# Side-chain substitutions in a minibinder against a death-on-curing family toxin

The target was a bacterial death-on-curing family toxin from a type II toxin-antitoxin system.

Target sequence: MTNRTEPRWVGEPTALALHDRQLAEHGGPSGIRDAGMLGSALARAVNQWSYGEDDLCALAAAYAFGLTRNHPFADGNKRTAWVTARLFLRKNGLSLSFEELDAIRTVERLAADELSEDELADWFRQHLA

Starting minibinder sequence: VKEFERFIESLSRLVRREFFEGDRIPDFKGIAREYLKEAQRLMDDFHEKNPQLQEDYDVFMDIYLLAEEDPENADHWLTFINVLRKVLRKLQ

Co-folded model of the target and the binder:
Amino acid sequence: MTNRTEPRWVGEPTALALHDRQLAEHGGPSGIRDAGMLGSALARAVNQWSYGEDDLCALAAAYAFGLTRNHPFADGNKRTAWVTARLFLRKNGLSLSFEELDAIRTVERLAADELSEDELADWFRQHLA
Amino acid sequence: VKEFERFIESLSRLVRREFFEGDRIPDFKGIAREYLKEAQRLMDDFHEKNPQLQEDYDVFMDIYLLAEEDPENADHWLTFINVLRKVLRKLQ
Repeated sequence: MTNRTEPRWVGEPTALALHDRQLAEHGGPSGIRDAGMLGSALARAVNQWSYGEDDLCALAAAYAFGLTRNHPFADGNKRTAWVTARLFLRKNGLSLSFEELDAIRTVERLAADELSEDELADWFRQHLA
Repeated sequence: VKEFERFIESLSRLVRREFFEGDRIPDFKGIAREYLKEAQRLMDDFHEKNPQLQEDYDVFMDIYLLAEEDPENADHWLTFINVLRKVLRKLQ
């Protein structure tokens, strides 16, 4: 079967716009810590899709995992990871419903290497509105 | 251009009052929805007249979705305002 619909991706311009706001608001360390890691973080989902991953929740988890673990920004990676994954799902017609504290705890576990990418994908699936 | 500038200033005051001045606006979500409609109208007209600004329009649409879905998040509104101001500056 070759009839696959390519998802609408979140790209670097949007990620930079999100991150620029974090710096202006919170005064953290400047800019991109590693431009290559930003590119790799954002490419993770696209690569998974190119190898056959069709599950939008798995691809959203790939965004969050890449940004949280690659640390492409000096600060704000956890928030950027979360926001980017939600945006990806929303761009592709899916919405999440969740308690805010549950979401915060989940993102903190991911950043602490206590939650796998697959477990995050499951969390997204369980919270589709 | 003047209409766009006035809109940005009005939105900035709304966001400041709701999130930073200690006295929350009744029915902020309803008022914010009207501001999002107006922003989209202005940006659609803008993009039609300035197709070379496609990347800026795409970023606007992404941030629009965030503010629409999560209007309680001040950072989304501040990002939204920053994106609009960048567009305004390119128009002079």

All structures and binding effects here were computed rather than measured, so they may be mistaken.

## Glu69→Gln

We begin in the binder's third helix, where Glu69→Gln left predicted affinity about where it was. The glutamate had rested against the target's Arg90, and the glutamine did the same. An amide of similar size kept the contact, which suggested that the negative charge mattered little here. The starting sequence remained the working design.

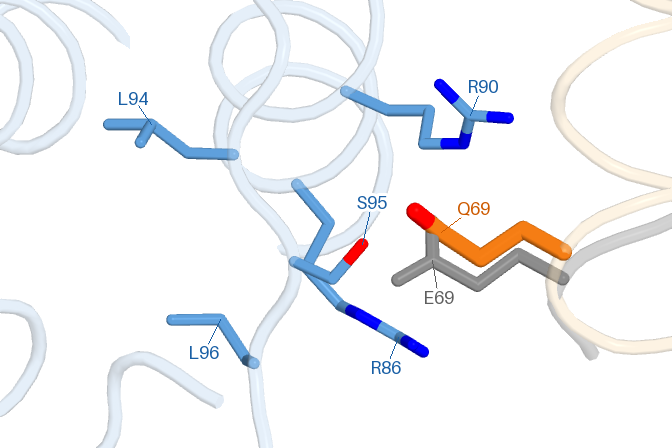
Glu69→Gln is shown near Arg86, Arg90 and Ser95, with the binder's old side chain in gray, its new one in orange and the target's residues in blue. Only one of the repeated predictions is pictured each time, with dashes for its possible hydrogen bonds; the description keeps to bonds found in a majority of the models.

## Val59→Tyr

The variant carrying Val59→Tyr, in the same helix, was predicted to bind far worse. Valine had nestled against Pro13 and Thr14 on a target helix, but with tyrosine the binder could not be placed with confidence. One reading is that a spot suited to a compact, branched side chain had no room for an aromatic ring. Val59 stayed.

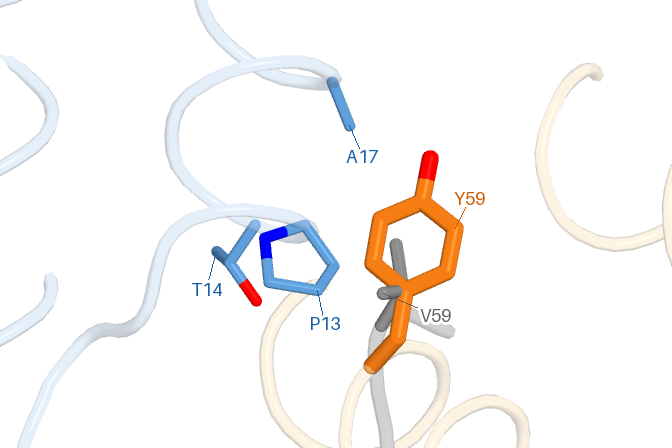
Val59→Tyr is shown beside the target's Pro13, Thr14 and Ala17.

## Asp62→Phe

One turn along, Asp62→Phe came out far behind in the prediction. Consider what the aspartate had been doing: it hydrogen-bonded to the target's Thr14, formed a salt bridge with Lys91, and lay against both of them and Leu87. Phenylalanine could supply neither polar interaction, which may explain why the variant had no reliable binding pose. It was set aside.

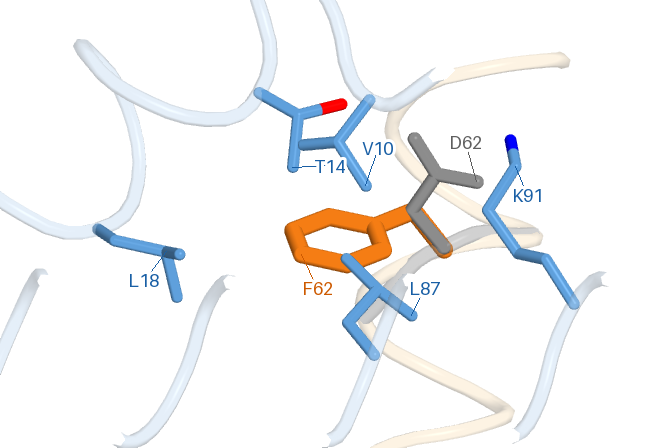
Asp62→Phe is laid onto the earlier design's pose, near the target's Thr14, Leu87 and Lys91.

## Glu55→Met

Glu55→Met, earlier in the third helix, was computed to be roughly neutral. Methionine leaned on the target's Pro13 just as glutamate had. Elsewhere, the binder's Glu69 gained a salt bridge to the target's Arg90, but that brought no overall advantage, and the working design kept Glu55.

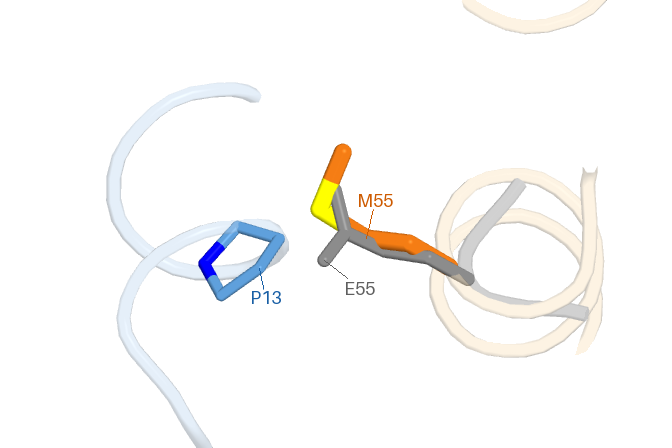
Glu55→Met is shown next to the target's Pro13.

## Asp62→Val

With Asp62→Val, predicted affinity decreased sharply. No dependable arrangement of the complex emerged, so there were no new contacts to inspect. Notice, though, that valine is small, so bulk alone was an unlikely explanation. Like phenylalanine, it lacked the carboxylate that had engaged the target's Thr14 and Lys91. The aspartate was retained.

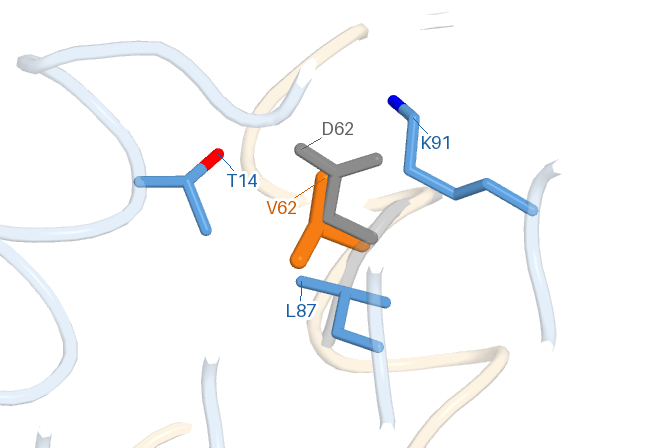
Asp62→Val is superimposed on the earlier design's pose, with the target's Thr14, Leu87 and Lys91.

## Asp62→Trp

Asp62→Trp was expected to hurt binding greatly. It put a large, uncharged ring system where aspartate had linked the target's Thr14 and Lys91, and the binder's position became uncertain. Crowding may have added to the loss of those polar bonds. The working design did not change.

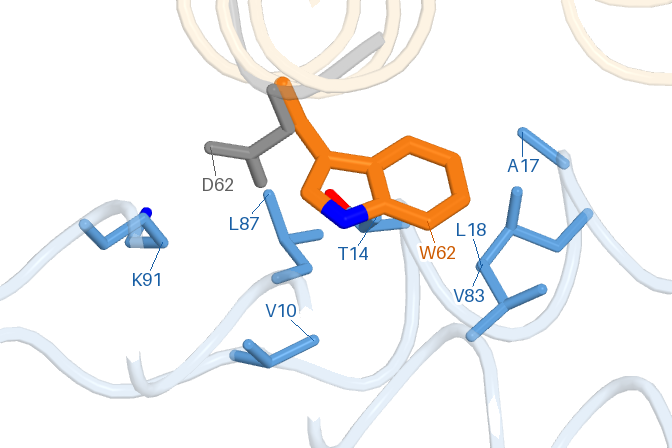
Asp62→Trp is placed on the earlier design's pose, among the target's Thr14, Leu18, Leu87 and Lys91.

## Asn82→Ser

Now to the binder's fourth helix, where Asn82→Ser made little difference to predicted binding. Asparagine had only grazed the target's Arg21, and the shorter serine made no lasting contact with the target. Apparently so slight a touch had been worth little. Asn82 was left in place.

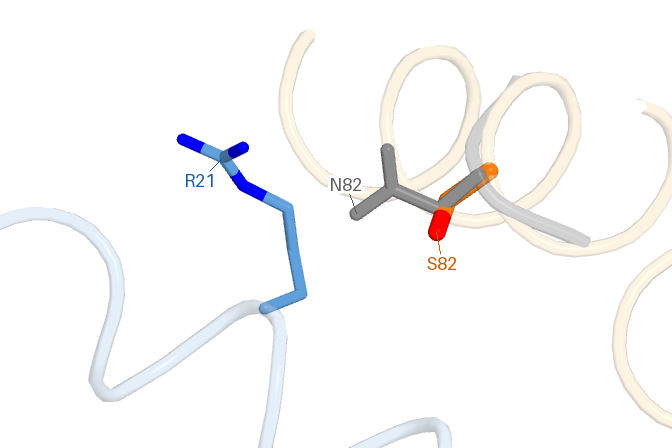
Asn82→Ser is shown with the target's Arg21.

## Asp75→Gln

Asp75→Gln, also in the fourth helix, came out ahead in the prediction. The aspartate had sat close to the target's Glu25, one negative charge beside another. The neutral glutamine only brushed Glu25 and Arg21 in this model, so the benefit probably owed more to relief from repulsion than to new packing. This variant became the working design.

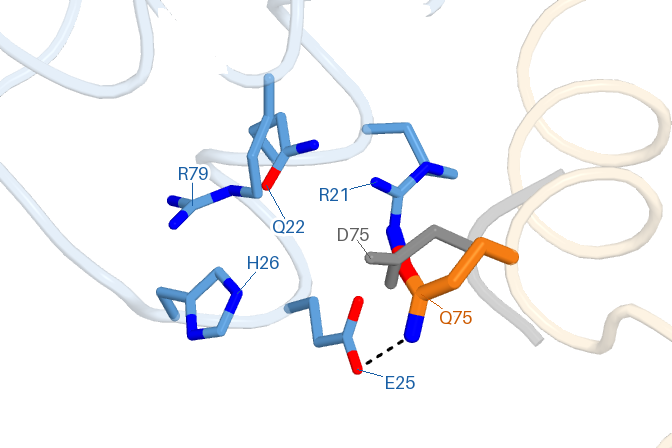
Asp75→Gln is shown near the target's Arg21, Glu25 and Arg79.

## Glu55→Met alongside Gln75

On the design that now carried Gln75, Glu55→Met was computed to be unfavorable. Both the old and the new side chain lay against the target's Pro13, so the contacts did not explain the loss. You will recall that the same substitution had been neutral before, a reminder that an outcome need not transfer between backgrounds. Glu55 was kept.

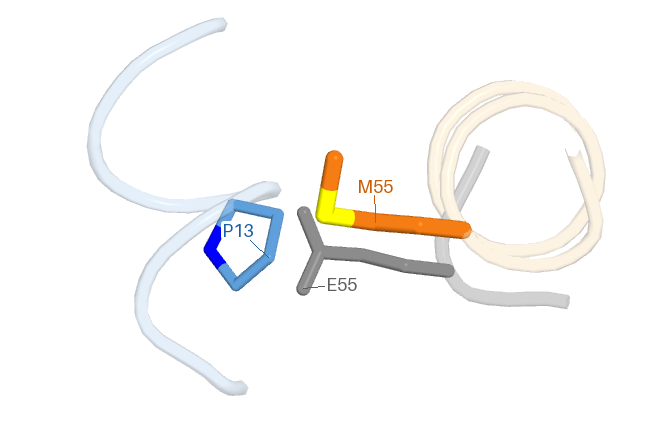
Glu55→Met is drawn beside Pro13 of the target.

## Asp62→Trp alongside Gln75

Asp62→Trp, in this same background, was again predicted to bind far worse. Where aspartate had held the target's Thr14 and Lys91, tryptophan gave no trustworthy pose. The gain in the fourth helix evidently could not make up for this change in the third, and the variant was dropped.

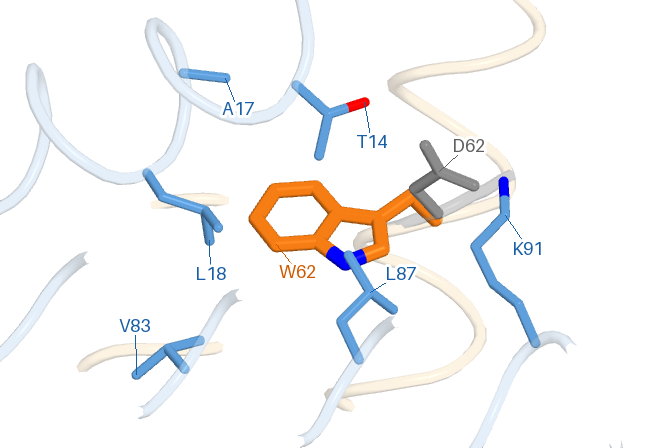
Asp62→Trp is overlaid on the earlier design's pose, near the target's Thr14, Val83, Leu87 and Lys91.

## Asp62→Met

What about a flexible side chain? Asp62→Met was computed to be strongly unfavorable. Methionine can bend into spaces that rings cannot, yet the binder's placement was again unresolved. Small, aromatic and flexible replacements had now all fared badly, pointing to their shared inability to reproduce the bonds to the target's Thr14 and Lys91. Asp62 stayed.

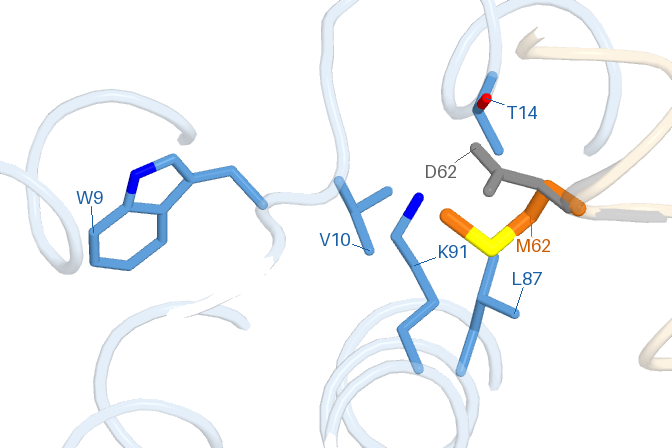
Asp62→Met is set onto the earlier design's pose, beside the target's Thr14, Leu87 and Lys91.

## His76→Phe

Back in the fourth helix, predicted affinity increased with His76→Phe. Histidine had made no consistent contact with the target, whereas phenylalanine settled against Val83. That target residue already touched the binder's Leu66, so the nonpolar ring plausibly extended an existing hydrophobic patch. Phe76 joined Gln75 in the working design.

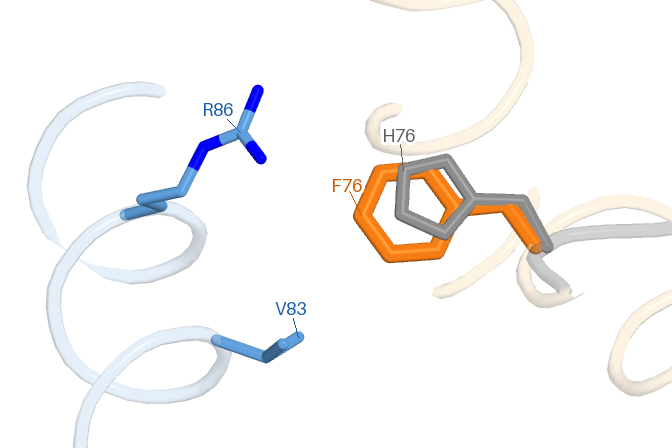
His76→Phe is shown with the target's Val83 and Arg86.

## Val59→Ser

Val59→Ser was expected to hurt binding badly. Valine had covered both Pro13 and Thr14 of the target, while serine reached only Pro13. A smaller, polar side chain presumably buried less of that surface. Put this together with the tyrosine variant, and the position seemed to call for something nonpolar and modest in size. The valine was retained.

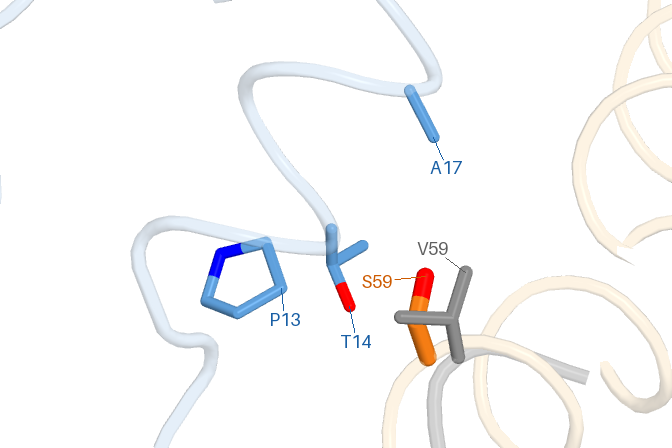
Val59→Ser is shown near the target's Pro13, Thr14 and Ala17.

## Val1→Ser

Val1→Ser, in the loop at the binder's amino terminus, was predicted to bind better. Neither side chain had a persistent contact with the target, so the interface offered no explanation. A polar residue may suit a chain end, but that is only a guess. Ser1 was carried forward with Gln75 and Phe76.

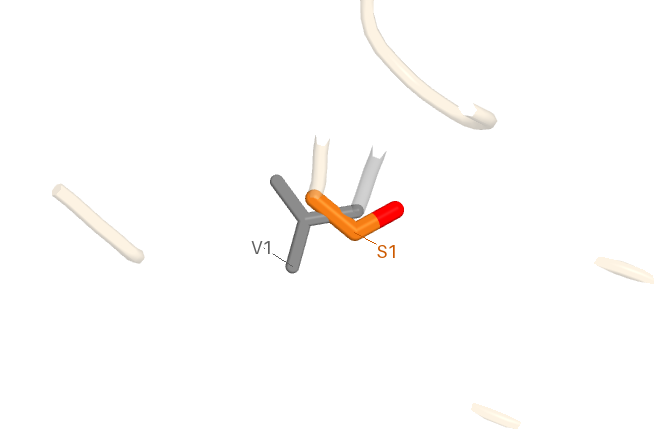
Val1→Ser is shown with no target residue close enough to draw.

## Ile63→Val

In the third helix, Ile63→Val came out about level in the prediction. Isoleucine had pressed against the target's Leu18, and valine, one carbon smaller, no longer held that contact. The loss may have been tolerated because the binder's Thr79 also lay against Leu18 in the working design. Ile63 remained.

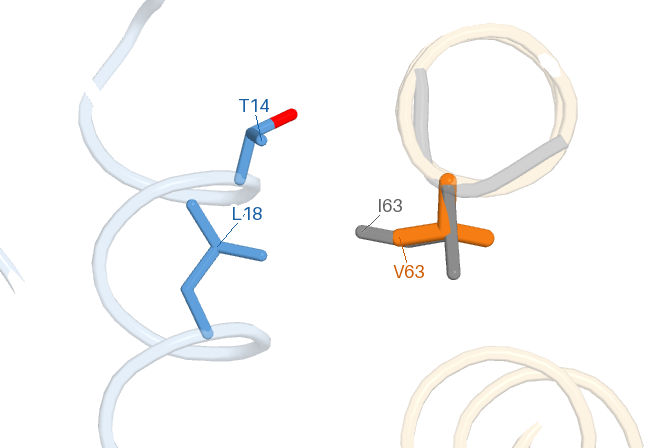
Ile63→Val is shown beside the target's Thr14 and Leu18.

## Gln75→Arg

Gln75→Arg was expected neither to help nor to hurt appreciably. In the working design's model, this fourth-helix glutamine by now hydrogen-bonded to the target's Glu25. You might imagine arginine forming a salt bridge there, but it lay against the target's Arg79 instead, close to another positive charge. The added packing may have offset the repulsion and the lost hydrogen bond. Gln75 was kept.

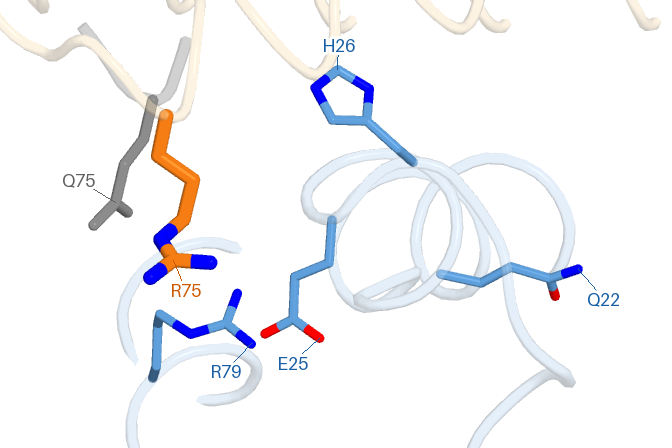
Gln75→Arg is shown among the target's Gln22, Glu25, His26 and Arg79.

## Val1→Ser, Asp75→Gln and His76→Phe together

The best design overall carried these three substitutions. It was predicted to bind far better than the starting minibinder, and its interface was modelled with confidence.

Final sequence: SKEFERFIESLSRLVRREFFEGDRIPDFKGIAREYLKEAQRLMDDFHEKNPQLQEDYDVFMDIYLLAEEDPENAQFWLTFINVLRKVLRKLQ

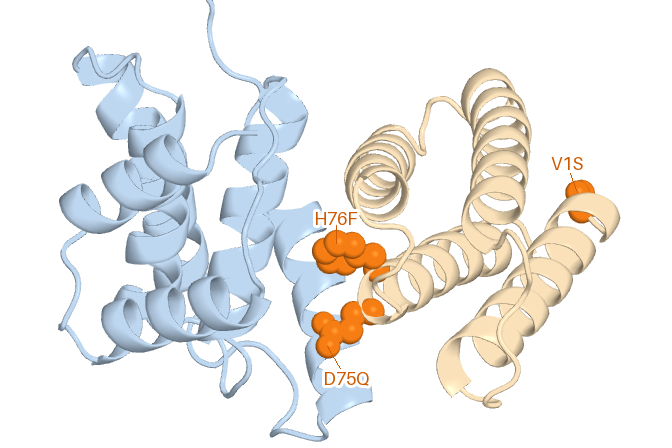
The whole final complex is shown with the target in pale blue, the binder in pale orange and the side chains that differ from the start as orange spheres.

So what did this target want from a binder? The predictions favored two helices presenting nonpolar side chains bordered by well-matched charges. In the final model, the binder's Leu65 and Leu66 gathered around the target's Leu87, while its Leu78 and Thr79 lay along the target's Arg21. The binder's Glu68, Asp70 and Lys86 formed salt bridges with the target's Arg90, Arg86 and Asp20, respectively. None of those binder positions was varied, so their individual importance remained untested.

The clearest preferences were at binder positions 62 and 59. The predictions favored aspartate at 62, facing the target's Thr14 and Lys91, and a compact valine at 59, against Pro13 and Thr14. They also favored phenylalanine at 76, which in the final model met the target's Val83 and Arg86, and glutamine at 75, with arginine doing about as well. Binder positions 63, 69 and 82 tolerated conservative changes, and serine was preferred at position 1 for no evident reason.

What the predictions disfavored was a hydrophobic replacement for Asp62, a bulky ring or a small polar side chain in place of Val59, and a negative charge beside the target's Glu25. Methionine at binder position 55 was at best neutral.